# Mutations in a minibinder against Immunity protein 53

The target is Immunity protein 53 from *Nonomuraea*.

Target sequence: MGKYDQQNEDLHTTLTQAGIAARIDYDGDEHEVTVELPTGRLIFDPTDDGAWRLDIESDYNDGWVARENVLTGIGVEYAAPVVEGLLRWFQARSAAGA

Starting binder sequence: MNKSKIMRFKDGNGDTIALRIFYFLDDWLGVAINLSNPSDPTATIISAKEFDDLIEKLSDHLGVDVRKVLLQ

Here is the predicted structure of the unmutated complex.
Amino acid sequence: MGKYDQQNEDLHTTLTQAGIAARIDYDGDEHEVTVELPTGRLIFDPTDDGAWRLDIESDYNDGWVARENVLTGIGVEYAAPVVEGLLRWFQARSAAGA
Amino acid sequence: MNKSKIMRFKDGNGDTIALRIFYFLDDWLGVAINLSNPSDPTATIISAKEFDDLIEKLSDHLGVDVRKVLLQ
């Protein structure tokens, strides 16, 4: 059982209640909450202050993975709005490439 | 391209806005959240074009060159 299990369960509940499919990654001693995107993922990494570091990851055409920090210190109340905005950006970008 | 910064400032209504700008997939993106109303949380994702418009308006409102501050 990880140090952040309850914190991540709260995030997972918040996201799924907002209609966002999310997973808790139980690998190792720490847990991440992941939201799959069409060509990548959002990764919430919990911090001791009850918030999350949010990273975005996307696969490049040539097998490279781009990863960048979106925000640090995200409280649970902002998770769904941020995810929804990033999903829309990803979807618009993916459709333009098609 | 790991040089993006978090910026916190007051808008015209006195609300605290957090803005993070980062480079991703050959585009500059901004994430703006209003921290002053957690019971009605909002976030805006800003593309490169929308970012230019937003930064220009914020610079006019605040009386500082916000683009220079973010790119230091």

All structures and effects on binding described here are computed predictions, not measurements.

## Design 1: I6T

When I6T is put into the binder, predicted affinity for the target falls sharply. Binder I6 lies in a loop and only grazes target T72. Threonine is smaller and more polar, but so marginal a contact hardly explains the loss, and the variant cannot be placed reliably on the target. The starting binder remains the parent sequence, on which the next mutation is made.

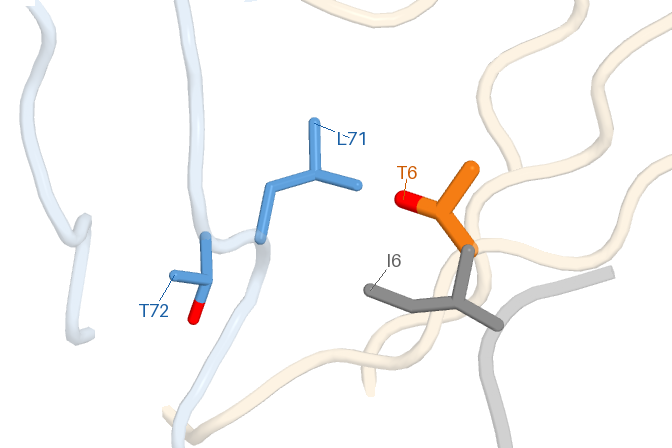
I6T, overlaid on the parent's pose near target L71 and T72, with the old side chain in gray, the new one in orange and target residues in blue. Only one of the repeated predictions is pictured each time, with dashes for its possible hydrogen bonds; a bond that most other predictions lack is treated as absent in the text.

## Design 2: T42S

Relative to the parent sequence, T42S is predicted to strongly disfavor complex formation. Binder T42, in strand 4, makes only glancing contact with target Y78 and P81. Serine lacks the β-branching that suits threonine to a strand, but without a dependable model of the bound variant, the cause stays open. The mutation is dropped.

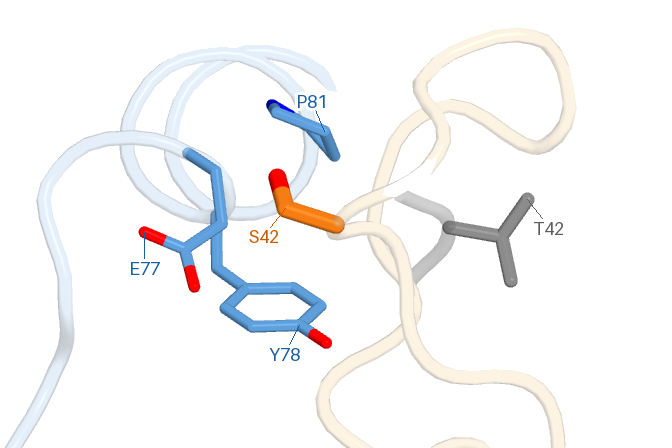
T42S, overlaid on the parent's pose, with target E77, Y78 and P81.

## Design 3: S47Y

According to the structural model, S47Y greatly increases binding to the target. Binder S47, in strand 4, has no consistent partner, whereas tyrosine reaches target W89 and rests against it. Elsewhere, binder D27 gains a hydrogen bond and close contact with the same tryptophan, and binder V31 meets target V82. The gain plausibly comes from enclosing the large indole ring more fully, for which an aromatic side chain offers much more surface than serine. S47Y joins the parent sequence.

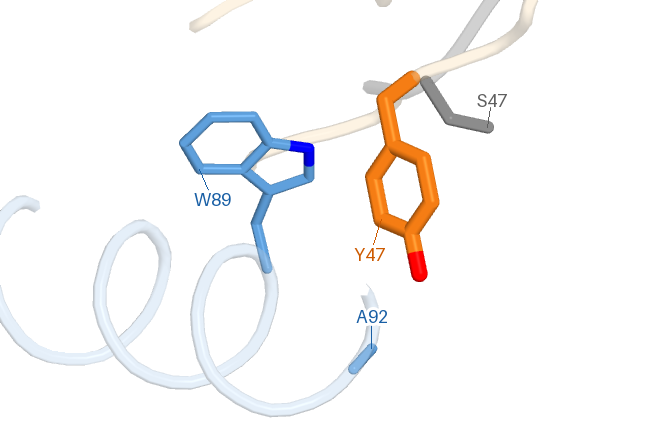
S47Y with target W89 and A92.

## Design 4: R20K

With R20K, the modelled interaction is essentially undisturbed. Binder R20, in strand 2, forms a salt bridge with target E68, hydrogen-bonds to the backbone of target N69 and lies against target V70. Lysine loses the salt bridge but keeps the backbone bond, adds a hydrogen bond to N69 and contacts target L71 in place of V70. A long, positive hydrogen-bond donor therefore seems sufficient. The parent sequence keeps arginine.

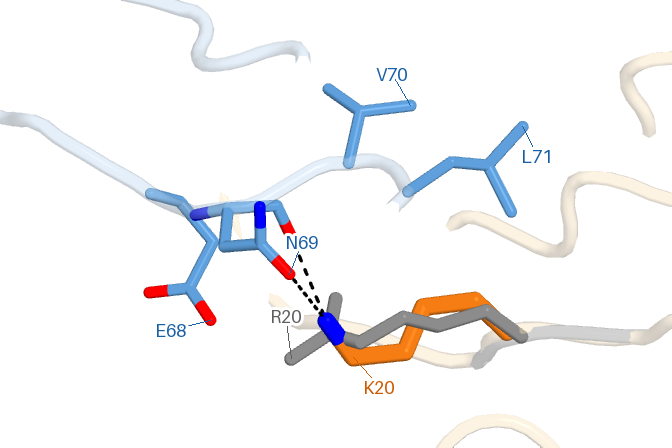
R20K with target E68, N69, V70 and L71.

## Design 5: T42S

When T42S is put into the binder that now carries Y47, predicted affinity holds. Threonine and serine both just brush target Y78 and P81. The contrast with design 2 suggests that an interface supported by Y47 tolerates a change that the starting one cannot. The mutation is not carried forward.

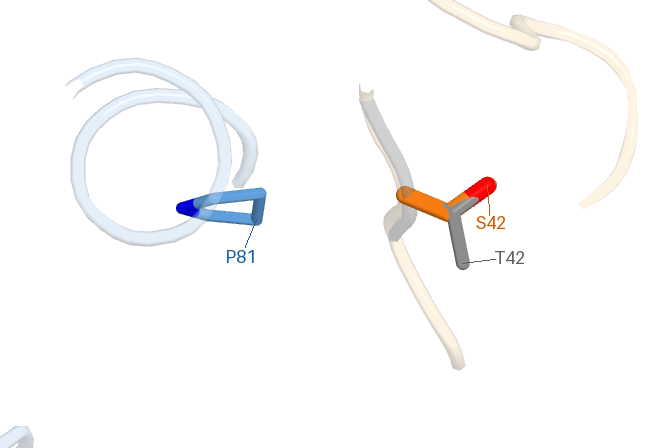
T42S with target P81.

## Design 6: K49F

Relative to the parent sequence, K49F seems to leave predicted complex formation unaffected. Binder K49 sits in a loop close to target R93, which is also positive. Phenylalanine removes that pairing but finds no lasting contact of its own, so any repulsion is probably minor. Lysine stays.

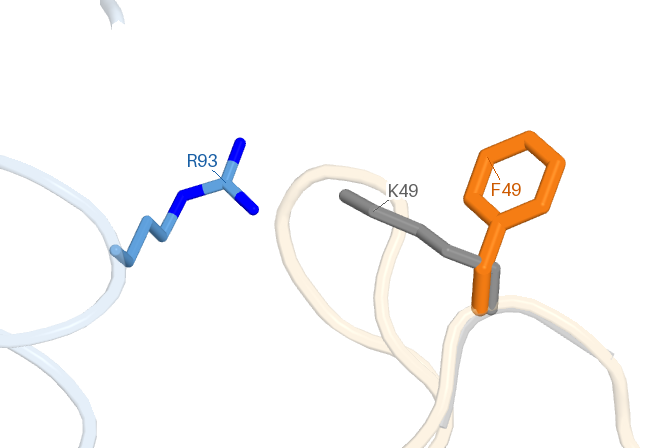
K49F with target R93.

## Design 7: I6T

According to the structural model, I6T increases binding in the Y47 background. Here binder I6 rests against target L71 and T72, which threonine only skims. Elsewhere, binder R20 gains a hydrogen bond and packing with target N69, and binder V31 picks up target V70, while binder V31 and I33 both lose target V82.

The benefit may thus come from a small resettling of the interface more than from threonine's own contacts. Together with design 1, this shows that one mutation can have opposite predicted effects in different backgrounds. The parent sequence becomes I6T+S47Y.

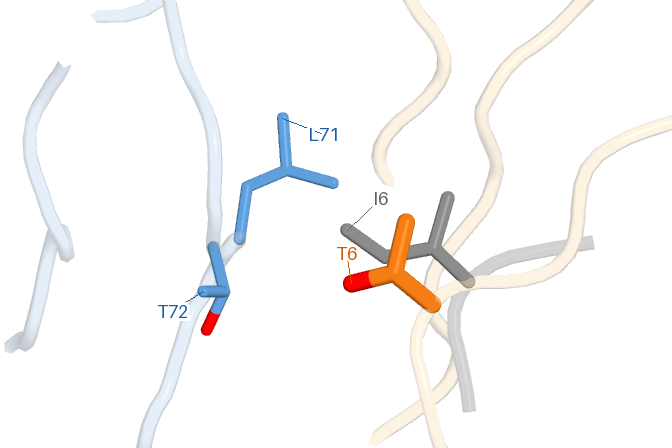
I6T with target L71 and T72.

## Design 8: F24M

Due to F24M, the predicted interaction is undermined. Binder F24, in strand 2, covers a broad target patch made of I56, E57, S58, A66, R67, E68 and W89. Methionine keeps much of it but loses E57 and S58, and a new contact between binder L25 and target F90 does not compensate. A flat, rigid ring probably fills this site better than a slender, flexible chain. Phenylalanine is retained.

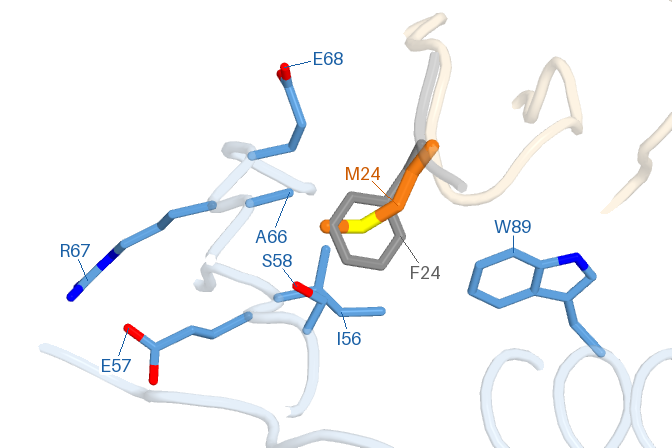
F24M with target I56, E57, S58, A66, R67, E68 and W89.

## Design 9: R20D

When R20D is put into the binder, predicted affinity falls. Aspartate still touches target V70 and L71, but arginine's salt bridge to target E68 and its hydrogen bonds to target N69 are gone. Since lysine does without the salt bridge in design 4, the likelier causes are the lost bonds to N69 and a negative charge near E68. The parent sequence is unchanged.

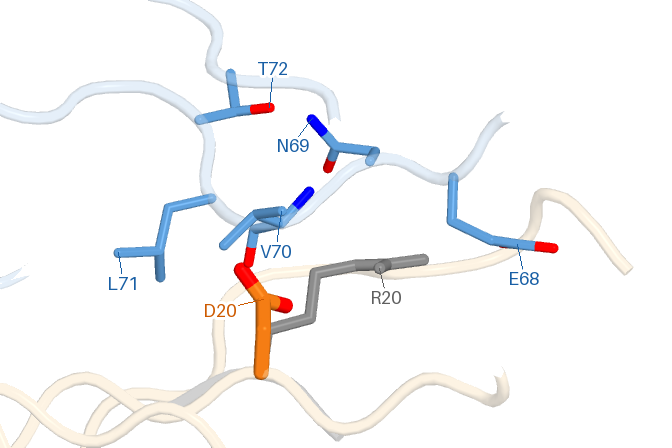
R20D with target E68, N69, V70, L71 and T72.

## Design 10: I45V

Relative to the parent sequence, I45V appears to make little difference to modelled complex formation. Binder I45, in strand 4, lies on a target helix at G85 and L86, where the glycine's lack of a side chain allows a close approach. Valine is also hydrophobic and β-branched and keeps the same partners, so isoleucine's extra carbon seems dispensable. The mutation is not adopted.

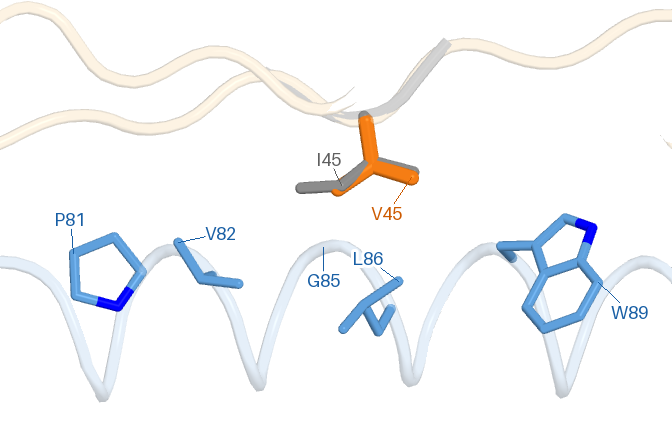
I45V with target P81, V82, G85, L86 and W89.

## Design 11: Y47T

According to the structural model, Y47T greatly decreases binding to the target. Binder Y47 leans on target W89, whereas the threonine variant has no trustworthy bound arrangement from which to read contacts. Threonine, like the original serine, is presumably too short to reach the tryptophan. All three residues carry a hydroxyl, which points to tyrosine's ring and reach as the useful features. Y47 stays.

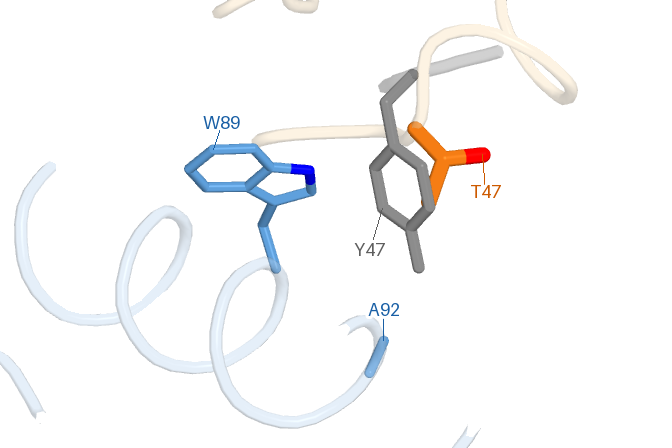
Y47T, overlaid on the parent's pose, with target W89 and A92.

## Design 12: A43M

Due to A43M, the computed interaction is severely undermined. Binder A43, in strand 4, sits against the helical target residues P81 and V82. Methionine has the same partners, so the contacts alone do not explain the drop. One possibility is that the gap between strand and helix fits a methyl group and is crowded by a longer chain. Alanine is kept.

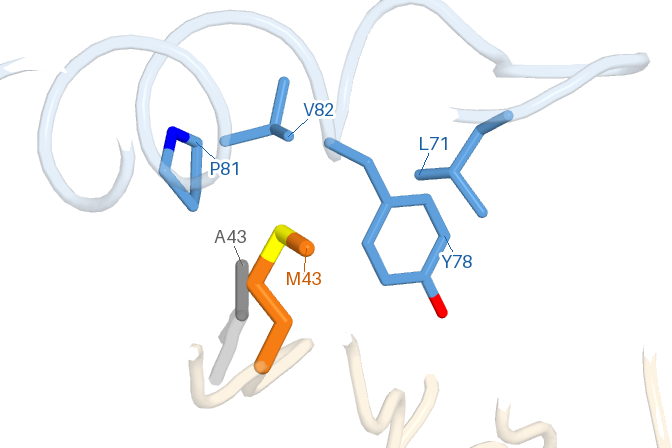
A43M with target L71, Y78, P81 and V82.

## Design 13: N37S

When N37S is put into the binder, affinity is expected to hold. Binder N37 is a loop residue at the fringe of the interface, in faint contact with target Y78, and serine behaves likewise. Exchanging small polar side chains here probably alters little that the target encounters. The parent sequence keeps asparagine.

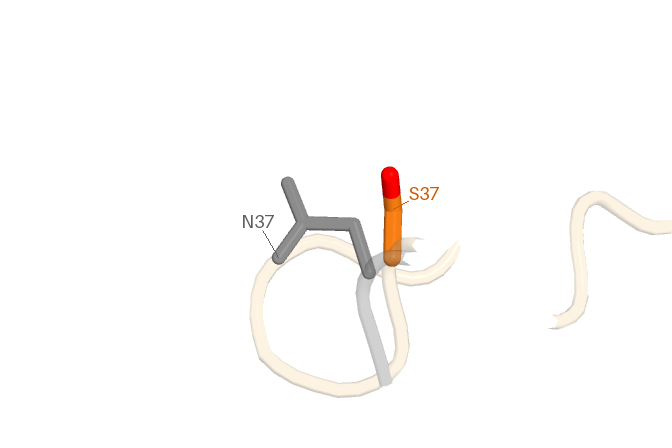
N37S, with no target residue near enough to be drawn.

## Design 14: K49Y

Relative to the parent sequence, K49Y is predicted to leave complex formation about the same. Neither lysine nor tyrosine engages the target persistently from this loop position. As with K49F, an aromatic ring seems to add nothing without a surface to settle against. The mutation is set aside.

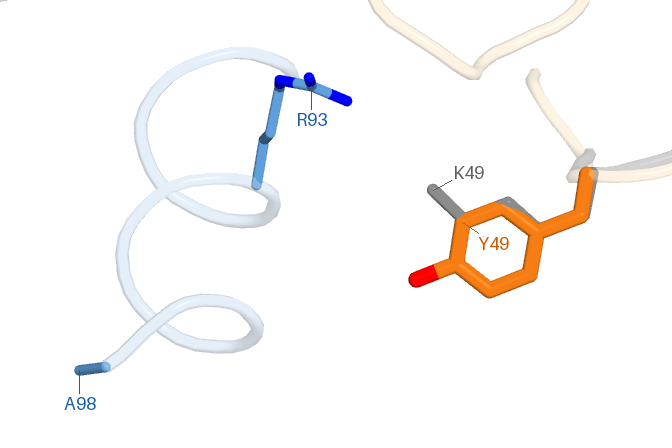
K49Y with target R93 and A98.

## Design 15: A18V

According to the structural model, A18V leaves binding largely unaffected. Binder A18, in strand 2, is only just within reach of target L71. Valine adds hydrophobic bulk without making that contact firmer, which may be why it brings no advantage. Alanine remains.

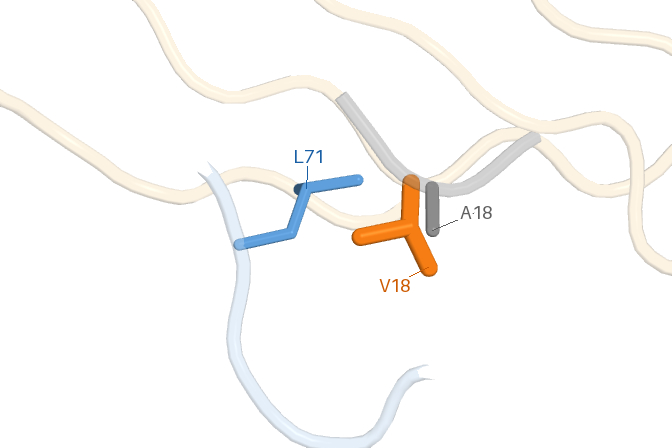
A18V with target L71.

## Design 16: R20E

Due to R20E, the modelled interaction is weakened. Glutamate retains contact with target V70 alone, losing arginine's salt bridge to target E68, its hydrogen bonds to target N69 and its contact with target L71. Both acidic replacements thus fare worse than arginine, whereas lysine matches it in an earlier parent. This suggests that charge and hydrogen-bond donation matter here. R20 is retained.

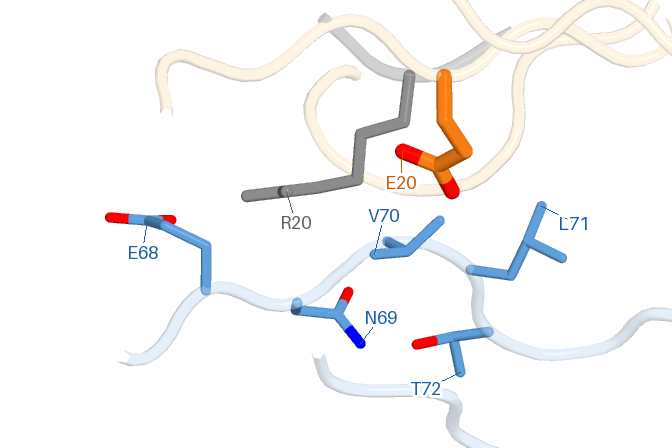
R20E with target E68, N69, V70, L71 and T72.

## I6T+S47Y

The best design overall is design 7, I6T+S47Y. It is predicted to bind far better than the starting binder, and its interface is modelled with confidence.

Final binder sequence: MNKSKTMRFKDGNGDTIALRIFYFLDDWLGVAINLSNPSDPTATIIYAKEFDDLIEKLSDHLGVDVRKVLLQ

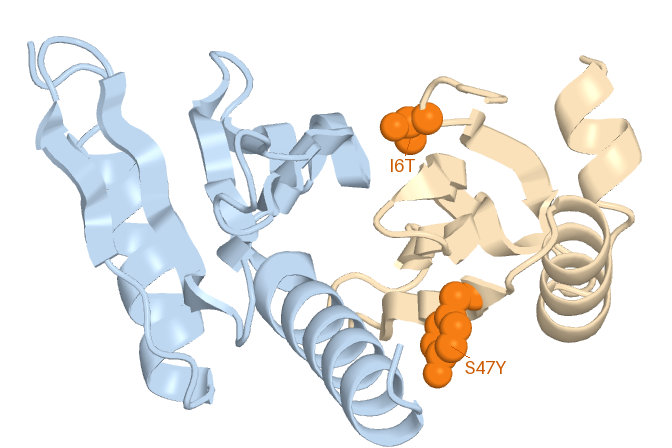
The whole final complex, with the target in pale blue, the binder in pale orange and the side chains changed by I6T+S47Y as orange spheres.

## What this target wants from a binder

The predictions favor a binder whose strands surround target W89, here with F24, D27, L29 and Y47. Aromatic side chains are preferred at binder positions 24 and 47, while D27 supplies a hydrogen bond. Binder position 20 favors a long, positive donor, arginine or lysine, that can reach target N69. Against the target helix, the predictions favor a small residue at binder position 43 and accept either isoleucine or valine at 45.

Binder F22, V31 and I33 cover target V70 and L71 between them, binder N34, L35 and P41 gather around target Y78, and binder L25 meets target S58 and R93. These positions, like 27 and 29, are not varied, so their preferences remain untested. The substitutions tried at binder positions 18, 37 and 49 make little difference.

The changes to avoid in the binder, according to the predictions, are an acidic residue at 20, methionine at 24 or 43, and a short polar residue at 47. Peripheral mutations need to be judged in context: with Y47 present, I6T helps and T42S is tolerated, but without it each is predicted to weaken binding greatly.